Antibody Fv variants against a DUF4325 domain-containing protein

The starting design was an antibody Fv that sat across the helices, strand and loops of one face of its target, a DUF4325 domain-containing protein from Actinomycetes.

Starting design: VH: QVQLVQSGAEVKKPGASVKVSCKAFGYFLKNVYIHWVRQAPGQGLEWVGWISLNDGETNYAQKFQGRVTMTRDTSISTAYMELSRLRSDDTAVYYCARKFKFIRTLRIWGQGTMVTVSS VL: DIQMTQSPSSVSASVGDRVTIACRASESIYDDLNWYQQRPGKAPQLLIYAANKLYSGVPSRFSGSGSGTDFTLTINSLQPEDFATYYCQQDYSYPYTFGGGTKLEIK

Target: MTKVKRYAGSFAGDKDAAATLREEVLKPGLAKHRVVLLDFDGVELATQSFMHALLAQAVREDPASLEHIEFKNCNDDIQALIEIVVDYAQEDFAVEED

Co-folded model of the target and the binder:
């Protein structure tokens, strides 16, 4: 379980922080075939660019990786943003297969 | 605004089947599960199972295995729960609830459908 | 299956009172515990998720605590609209299971 607030603060808008979290936690955990638990406790708001930087590359590289990611302690705004970003990343993967 | 709207009340005789619908408004279906939870009069809440709106995968509580069938029609964003060989103790309000695939919490509930099984 | 035991089954209280409701899981569910309010004739409504997180739009007089197997819902300074039935529910594993409920009645 990794606390997103540690990387991004209570307002998660920094794409570089998202990339750090992706490269240091998310991708290594997925490579070890582990469930990666992303804990949004204390994260009040996030930008679409932060969430896209965190999730989109992993979903595009391996859509099955989503089965190994779990999101905890998300408020409604954070959940809605994850839903949007994940949905678009899955659509982008379909286009890229072309 | 995400909403779940359920079909109207049903009265059935023992041995019959009932099919309850749950229409989802205002979102993508790709990562949505519809859960079904029932509540007998004066009783607590009991989980029945879920269906994925995306691919129709299901998971049923063991108590209902063999009697419940969940289906969906993605063209109208609707999930269905069918319960067969009804008994009087199947009398309950049946709720649907929405789950985002990757977040466990059931945050959005339908209004409930009363199913009454009596001779 | 994880059994959820809720107590008391009912409580009588007055407007302005503080009420606590207990929920115990038959095995550790960490913080995967939700609380719902249900008014007569209505669907359950989420109050607390992840043991202690207040759901959007829920008044701050509601709070949750606990982890592992023992959890508490607290309602400070009861209001007339708080007289309802309350359920705990674990979402740690399937089947999702609910406590038996606590009916909060006006004294």
């Amino acid at each position: 379980m990794t606390k997103v607030k540690r990387y991004a603060g209570s307002f998660a808008g920094d794409k570089d922080a998202a990339a750090t979290l992706r490269e240091e936690v998310l991708k290594p955990g997925l490579a070890k075939h582990r469930v990666v638990l992303l804990d949004f406790d204390g994260v009040e708001l996030a930008t679409q660019s932060f969430m896209h930087a965190l999730l989109a590359q992993a979903v595009r590289e391996d859509p099955a990786s989503l089965e190994h990611i779990e999101f905890k302690n998300c408020n409604d705004d954070i959940q809605a943003l994850i839903e949007i970003v994940v949905d678009y990343a899955q659509e982008d993967f379909a286009v890229e297969e072309d | 605004q995400v909403q779940l709207v359920q079909s109207g009340a049903e009265v059935k005789k023992p041995g019959a089947s009932v099919k309850v619908s749950c229409k989802a408004f205002g979102y993508f279906l790709k990562n949505v599960y519809i859960h079904w939870v029932r509540q007998a009069p004066g009783q607590g809440l009991e989980w029945v199972g879920w269906i994925s709106l995306n691919d129709g995968e299901t998971n049923y509580a063991q108590k209902f295995q063999g009697r419940v069938t969940m289906t969906r029609d993605t063209s109208i964003s609707t999930a269905y729960m069918e319960l067969s060989r009804l008994r009087s103790d199947d009398t309950a309000v049946y709720y649907c609830a929405r789950k985002f695939k990757f977040i466990r919490t059931l945050r959005i509930w339908g209004q409930g459908t009363m199913v009454t099984v009596s001779s | 299956d994880i059994q959820m035991t809720q107590s008391p089954s009912s409580v009588s209280a007055s407007v302005g009172d503080r009420v606590t409701i207990a929920c115990r899981a038959s095995e550790s569910i960490y913080d995967d515990l939700n609380w719902y309010q249900q008014r007569p004739g209505k669907a359950p409504q989420l109050l607390i998720y992840a043991a202690n997180k207040l759901y959007s739009g829920v008044p701050s007089r509601f709070s949750g605590s606990g982890s592992g197997t023992d959890f508490t819902l607290t309602i400070n300074s009861l209001q007339p609209e708080d007289f309802a039935t309350y359920y705990c529910q674990q979402d740690y594993s399937y089947p999702y299971t609910f406590g038996g409920g606590t009916k909060l009645e006006i004294k």

Numbering runs sequentially along each chain. Binder residues are marked heavy or light, and unmarked residues belong to the target. CDR-H3 lay between the strand around Phe71 and the helix carrying Gln79 and Glu83. CDR-H1 met Asp87 and Gln90, while the light chain covered Asp41 and the stretch from Lys72 to Asp76. All structures and outcomes here are model predictions, untested by experiment.

Step 1 made heavy N31F, replacing a CDR-H1 asparagine that hydrogen-bonded to Asp87 and Gln90. With this edit, predicted binding weakened. The variant could not be placed reliably, perhaps because phenylalanine cannot supply those bonds.

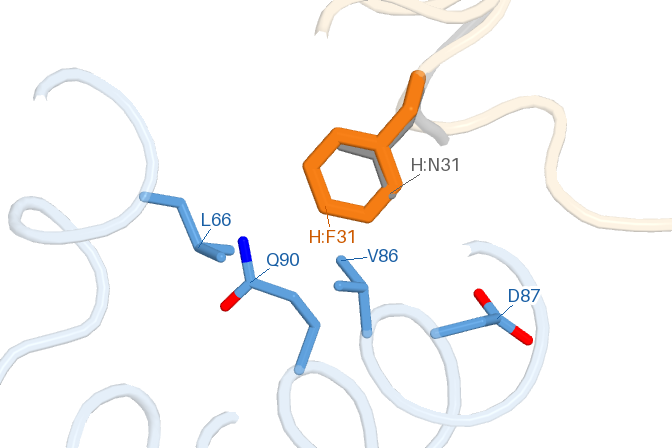
Heavy N31F near Asp87 and Gln90, with the old side chain gray, the new one orange and target residues blue. These views use one predicted model apiece and draw its polar contacts as dashes; only those that persist from model to model count as bonds in the text.

Step 2 made heavy F100G in CDR-H3, where the ring had rested against Gln79, Ile82 and Glu83. Introduced into the running best, still the starting design, it produced a loss in modelled binding. The pose was uncertain, but glycine presumably left that helix surface uncovered and loosened the loop.

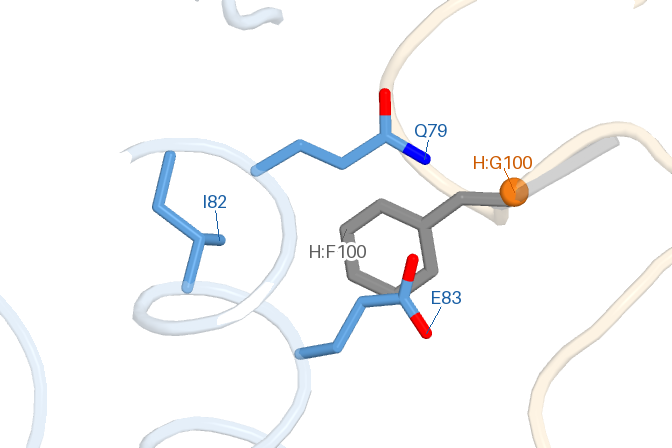
Heavy F100G laid onto the earlier pose, with Gln79, Ile82 and Glu83.

Step 3 combined heavy F28N/R107Y. Heavy Phe28 had touched Asp87, while heavy Arg107 formed a salt bridge with Asp76 and hydrogen bonds to Gln79 and the Cys74 backbone. With the pair, the binder was expected to bind less tightly. No dependable pose emerged, and either edit could have been responsible.

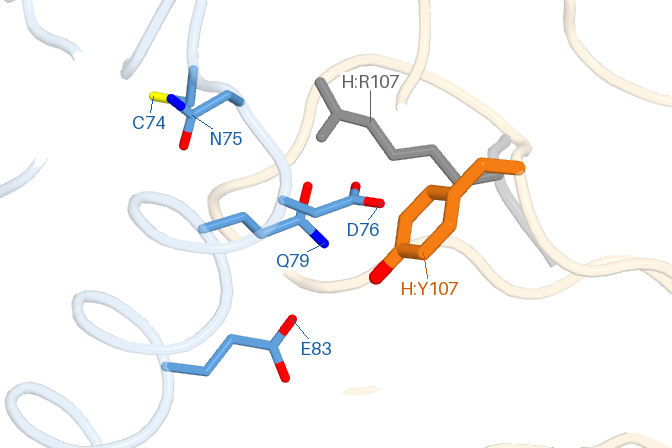
Heavy R107Y laid onto the earlier pose, with Cys74, Asp76 and Gln79.

Step 4 made heavy K30T, at a CDR-H1 lysine lying against Gln90. With threonine, computed binding weakened. The new contacts were unresolved, though the shorter side chain may have fallen short of the helix.

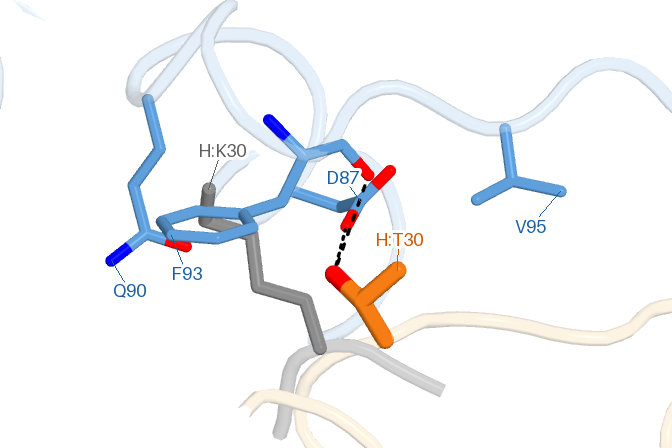
Heavy K30T near Asp87 and Gln90.

Step 5 made heavy N31Y, again replacing the amide bonded to Asp87 and Gln90. In the running best, it produced a predicted loss in binding. Placement was unreliable, as with phenylalanine, suggesting that a small polar group suited this spot better than a ring.

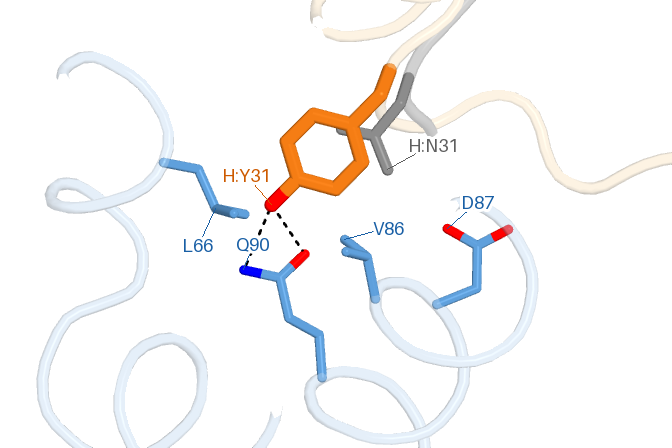
Heavy N31Y near Val86, Asp87 and Gln90.

Step 6 made heavy R104E, reversing a CDR-H3 charge paired with Glu70. With it, the binder was expected to hold less tightly. The complex was poorly defined, and repulsion between the glutamates was a likely cause.

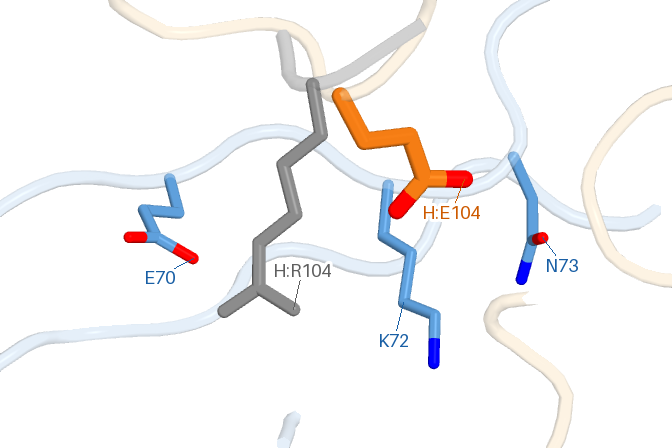
Heavy R104E near Glu70, Lys72 and Asn73.

Step 7 combined light Y49H/K53A. Light Tyr49, a framework residue, had lain against Asn73 and Cys74 and bonded to the latter's backbone; light Lys53 had touched Asn73 and paired with Asp41. With both edits, predicted binding weakened. No trustworthy pose resulted, so lost packing and lost charge both remained plausible explanations.

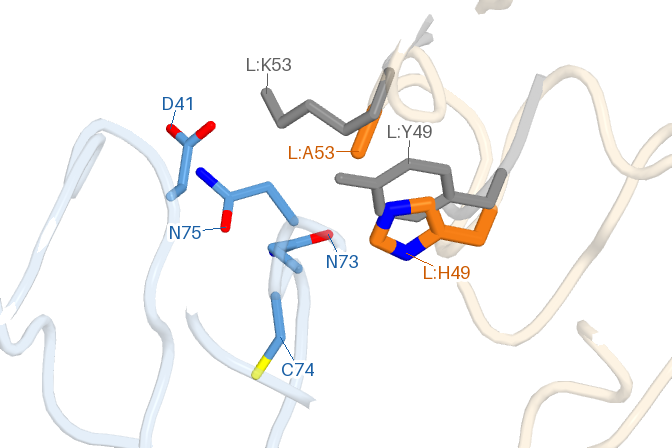
Light Y49H/K53A near Asp41, Asn73 and Cys74.

Step 8 made heavy K30R, at the lysine resting on Gln90. Introduced into the running best, it produced a gain in predicted binding and was carried forward. Arginine kept the Gln90 contact and added salt bridges to Asp87 and Glu91, although heavy Asn31 lost its bond to Asp87. The longer, broader guanidinium-tipped side chain probably reached these acids more easily.

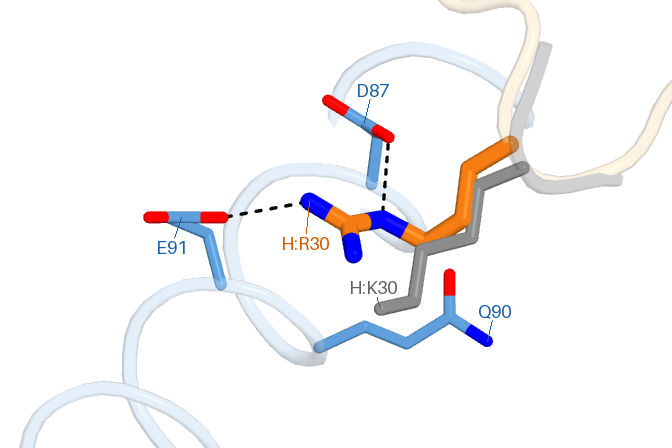
Heavy K30R near Asp87, Gln90 and Glu91.

Step 9 made heavy R107T, replacing the CDR-H3 arginine that linked Cys74, Asp76 and Gln79. With it, the binder was expected to bind far less tightly. Its position could not be established, but a short, neutral threonine seemed unable to span those partners.

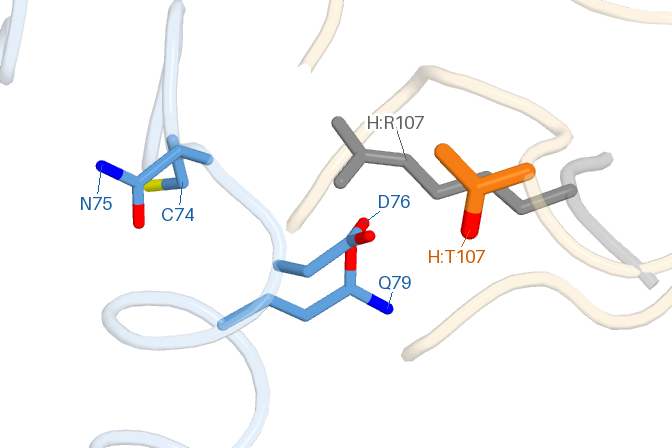
Heavy R107T near Cys74, Asp76 and Gln79.

Step 10 made heavy F102L. This CDR-H3 phenylalanine had nestled against Leu66 and Phe71, sharing a backbone hydrogen bond with the latter. With leucine, predicted binding improved greatly, and the edit was kept. Leucine made the same contacts; elsewhere, heavy Arg104 settled against Glu70 and heavy Arg30 lost its bridge to Glu91. These shifts did not explain so large a gain, though the smaller side chain may have fitted with less strain.

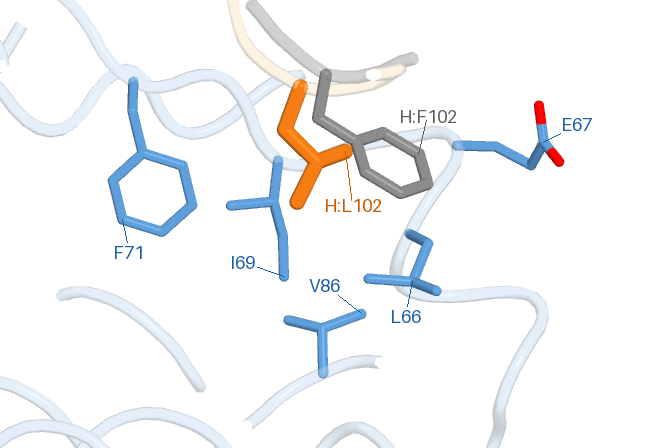
Heavy F102L near Leu66, Ile69 and Phe71.

Step 11 combined heavy R30S/R104E. The first arginine had engaged Asp87 and Gln90, the second Glu70. Introduced into the running best, the pair produced a large loss in computed binding. The geometry was uncertain, but removing positive charge opposite both acids offered a likely reason.

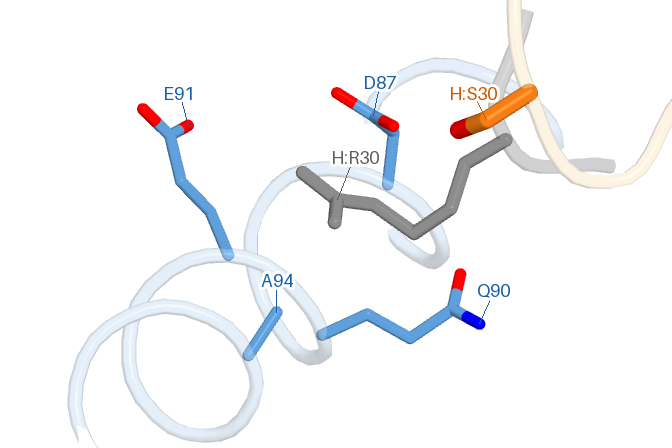
Heavy R30S laid onto the earlier pose, with Asp87, Gln90 and Glu91.

Step 12 combined heavy F28P/light Y55R. In the running best, heavy Phe28 touched Ile84, Asp87 and Tyr88, and light Tyr55 in CDR-L2 leaned on and hydrogen-bonded to Asp76. With these edits, the binder was expected to bind more tightly, and both were retained. Proline touched only Asp87, while arginine stayed against Asp76 and formed a salt bridge. The added charge pair or a stiffer CDR-H1 may have helped, but neither edit was tried alone.

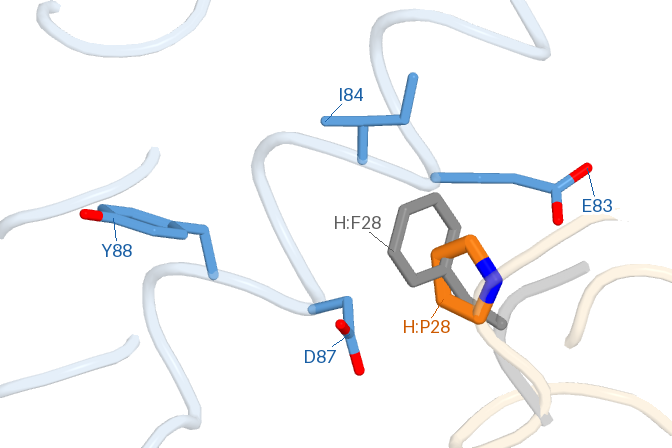
Heavy F28P near Ile84, Asp87 and Tyr88.

Step 13 combined heavy K101G/I103L in CDR-H3. The lysine had paired with Glu67, and the isoleucine sat among Phe71, Cys74 and Gln79. With both changed, predicted binding weakened sharply. No reliable structure was available to separate the missing charge from a looser loop or altered packing.

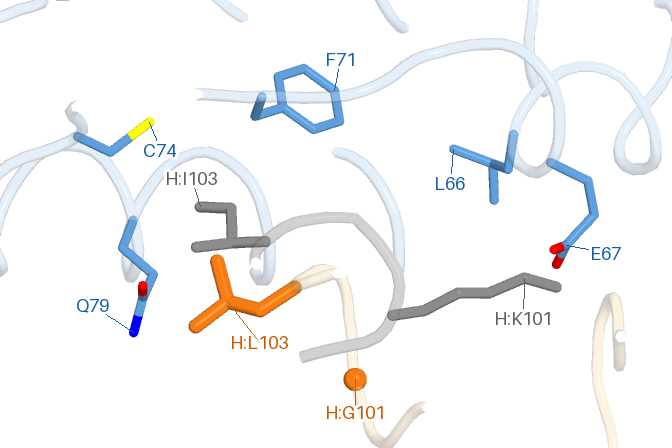
Heavy K101G/I103L near Glu67, Phe71, Cys74 and Gln79.

Step 14 made heavy R107H, at the arginine bonded to Cys74, Asp76 and Gln79. Introduced into the running best, it produced a large loss in modelled binding. Histidine held only Gln79, and packing was lost between light Tyr49 and Cys74 and between light Arg55 and Asp76. As with threonine, arginine's reach and charge appeared to be missed.

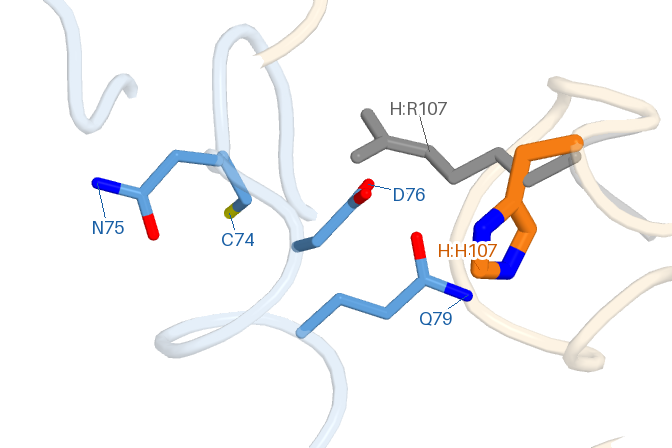
Heavy R107H near Cys74, Asp76 and Gln79.

Step 15 combined heavy I103L/light Y49N. The isoleucine had contacted Phe71, Cys74 and Gln79, and the tyrosine Asn73 and Cys74. With the pair, the binder was expected to bind far less tightly. Leucine lost Cys74, and asparagine kept only the hydrogen bond to its backbone. Heavy Phe100 traded Gln79 and Ile82 for Val86, heavy Lys101 met Leu66, and Asp87 exchanged its bridge with heavy Arg30 for a bond to heavy Asn31. Thinner packing around Cys74, from either edit, may have shifted the whole interface.

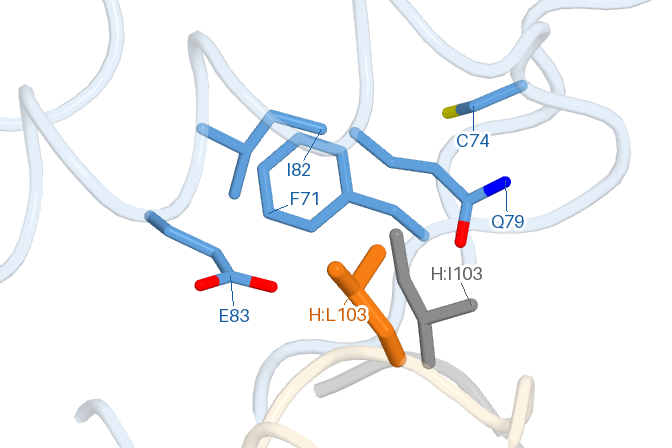
Heavy I103L near Phe71, Cys74 and Gln79.

Step 16 combined heavy R30T/light R55H, replacing arginines paired with Asp87 and Asp76 respectively. With these edits, predicted binding weakened greatly. Threonine only grazed Asp87 and Gln90, and histidine hydrogen-bonded to Asp76. Light Ser56 also reached Asp76, while light Lys53 lost its packing against Asp41. The missing salt bridges probably outweighed these replacements.

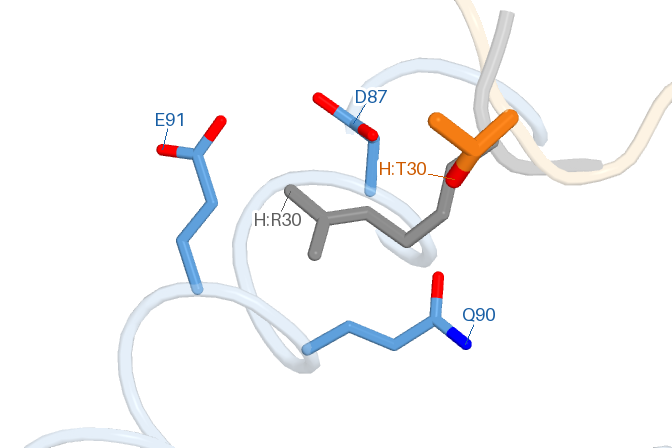
Heavy R30T near Asp87, Gln90 and Glu91.

The overall best came from step 12 and carried heavy F28P/K30R/F102L with light Y55R. Its interface was modelled confidently, and its predicted binding ranked far above the start.

Final design: VH: QVQLVQSGAEVKKPGASVKVSCKAFGYPLRNVYIHWVRQAPGQGLEWVGWISLNDGETNYAQKFQGRVTMTRDTSISTAYMELSRLRSDDTAVYYCARKFKLIRTLRIWGQGTMVTVSS VL: DIQMTQSPSSVSASVGDRVTIACRASESIYDDLNWYQQRPGKAPQLLIYAANKLRSGVPSRFSGSGSGTDFTLTINSLQPEDFATYYCQQDYSYPYTFGGGTKLEIK

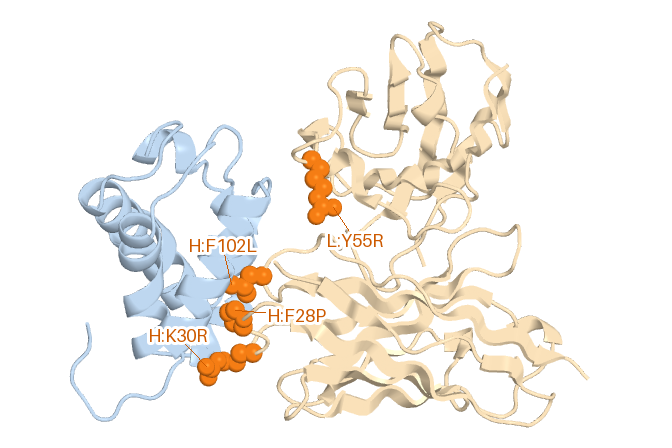
The final complex, with the target pale blue, the binder pale orange and side chains differing from the start as orange spheres.

Overall, the predictions favored a hydrophobic center ringed by long, positive side chains facing the target's acids. At the center, heavy Phe100, Leu102 and Ile103 covered Leu66, Phe71, Cys74 and the neighboring helix, with leucine strongly preferred to phenylalanine at heavy 102. Around them, heavy Arg30 met Asp87, heavy Arg104 met Glu70, and heavy Arg107 and light Arg55 shared Asp76. A small polar residue suited heavy 31. Support for heavy Pro28, Lys101 and Ile103 and light Tyr49, Lys53 and Arg55 came only from paired edits, while the bridges from heavy Arg98 to Glu83 and from light Asp31 and Asp32 to the target's Lys72 were never varied. The predictions disfavored aromatic rings at heavy 31, glycine at heavy 100, and shortening or reversing the positive side chains, above all heavy Arg107.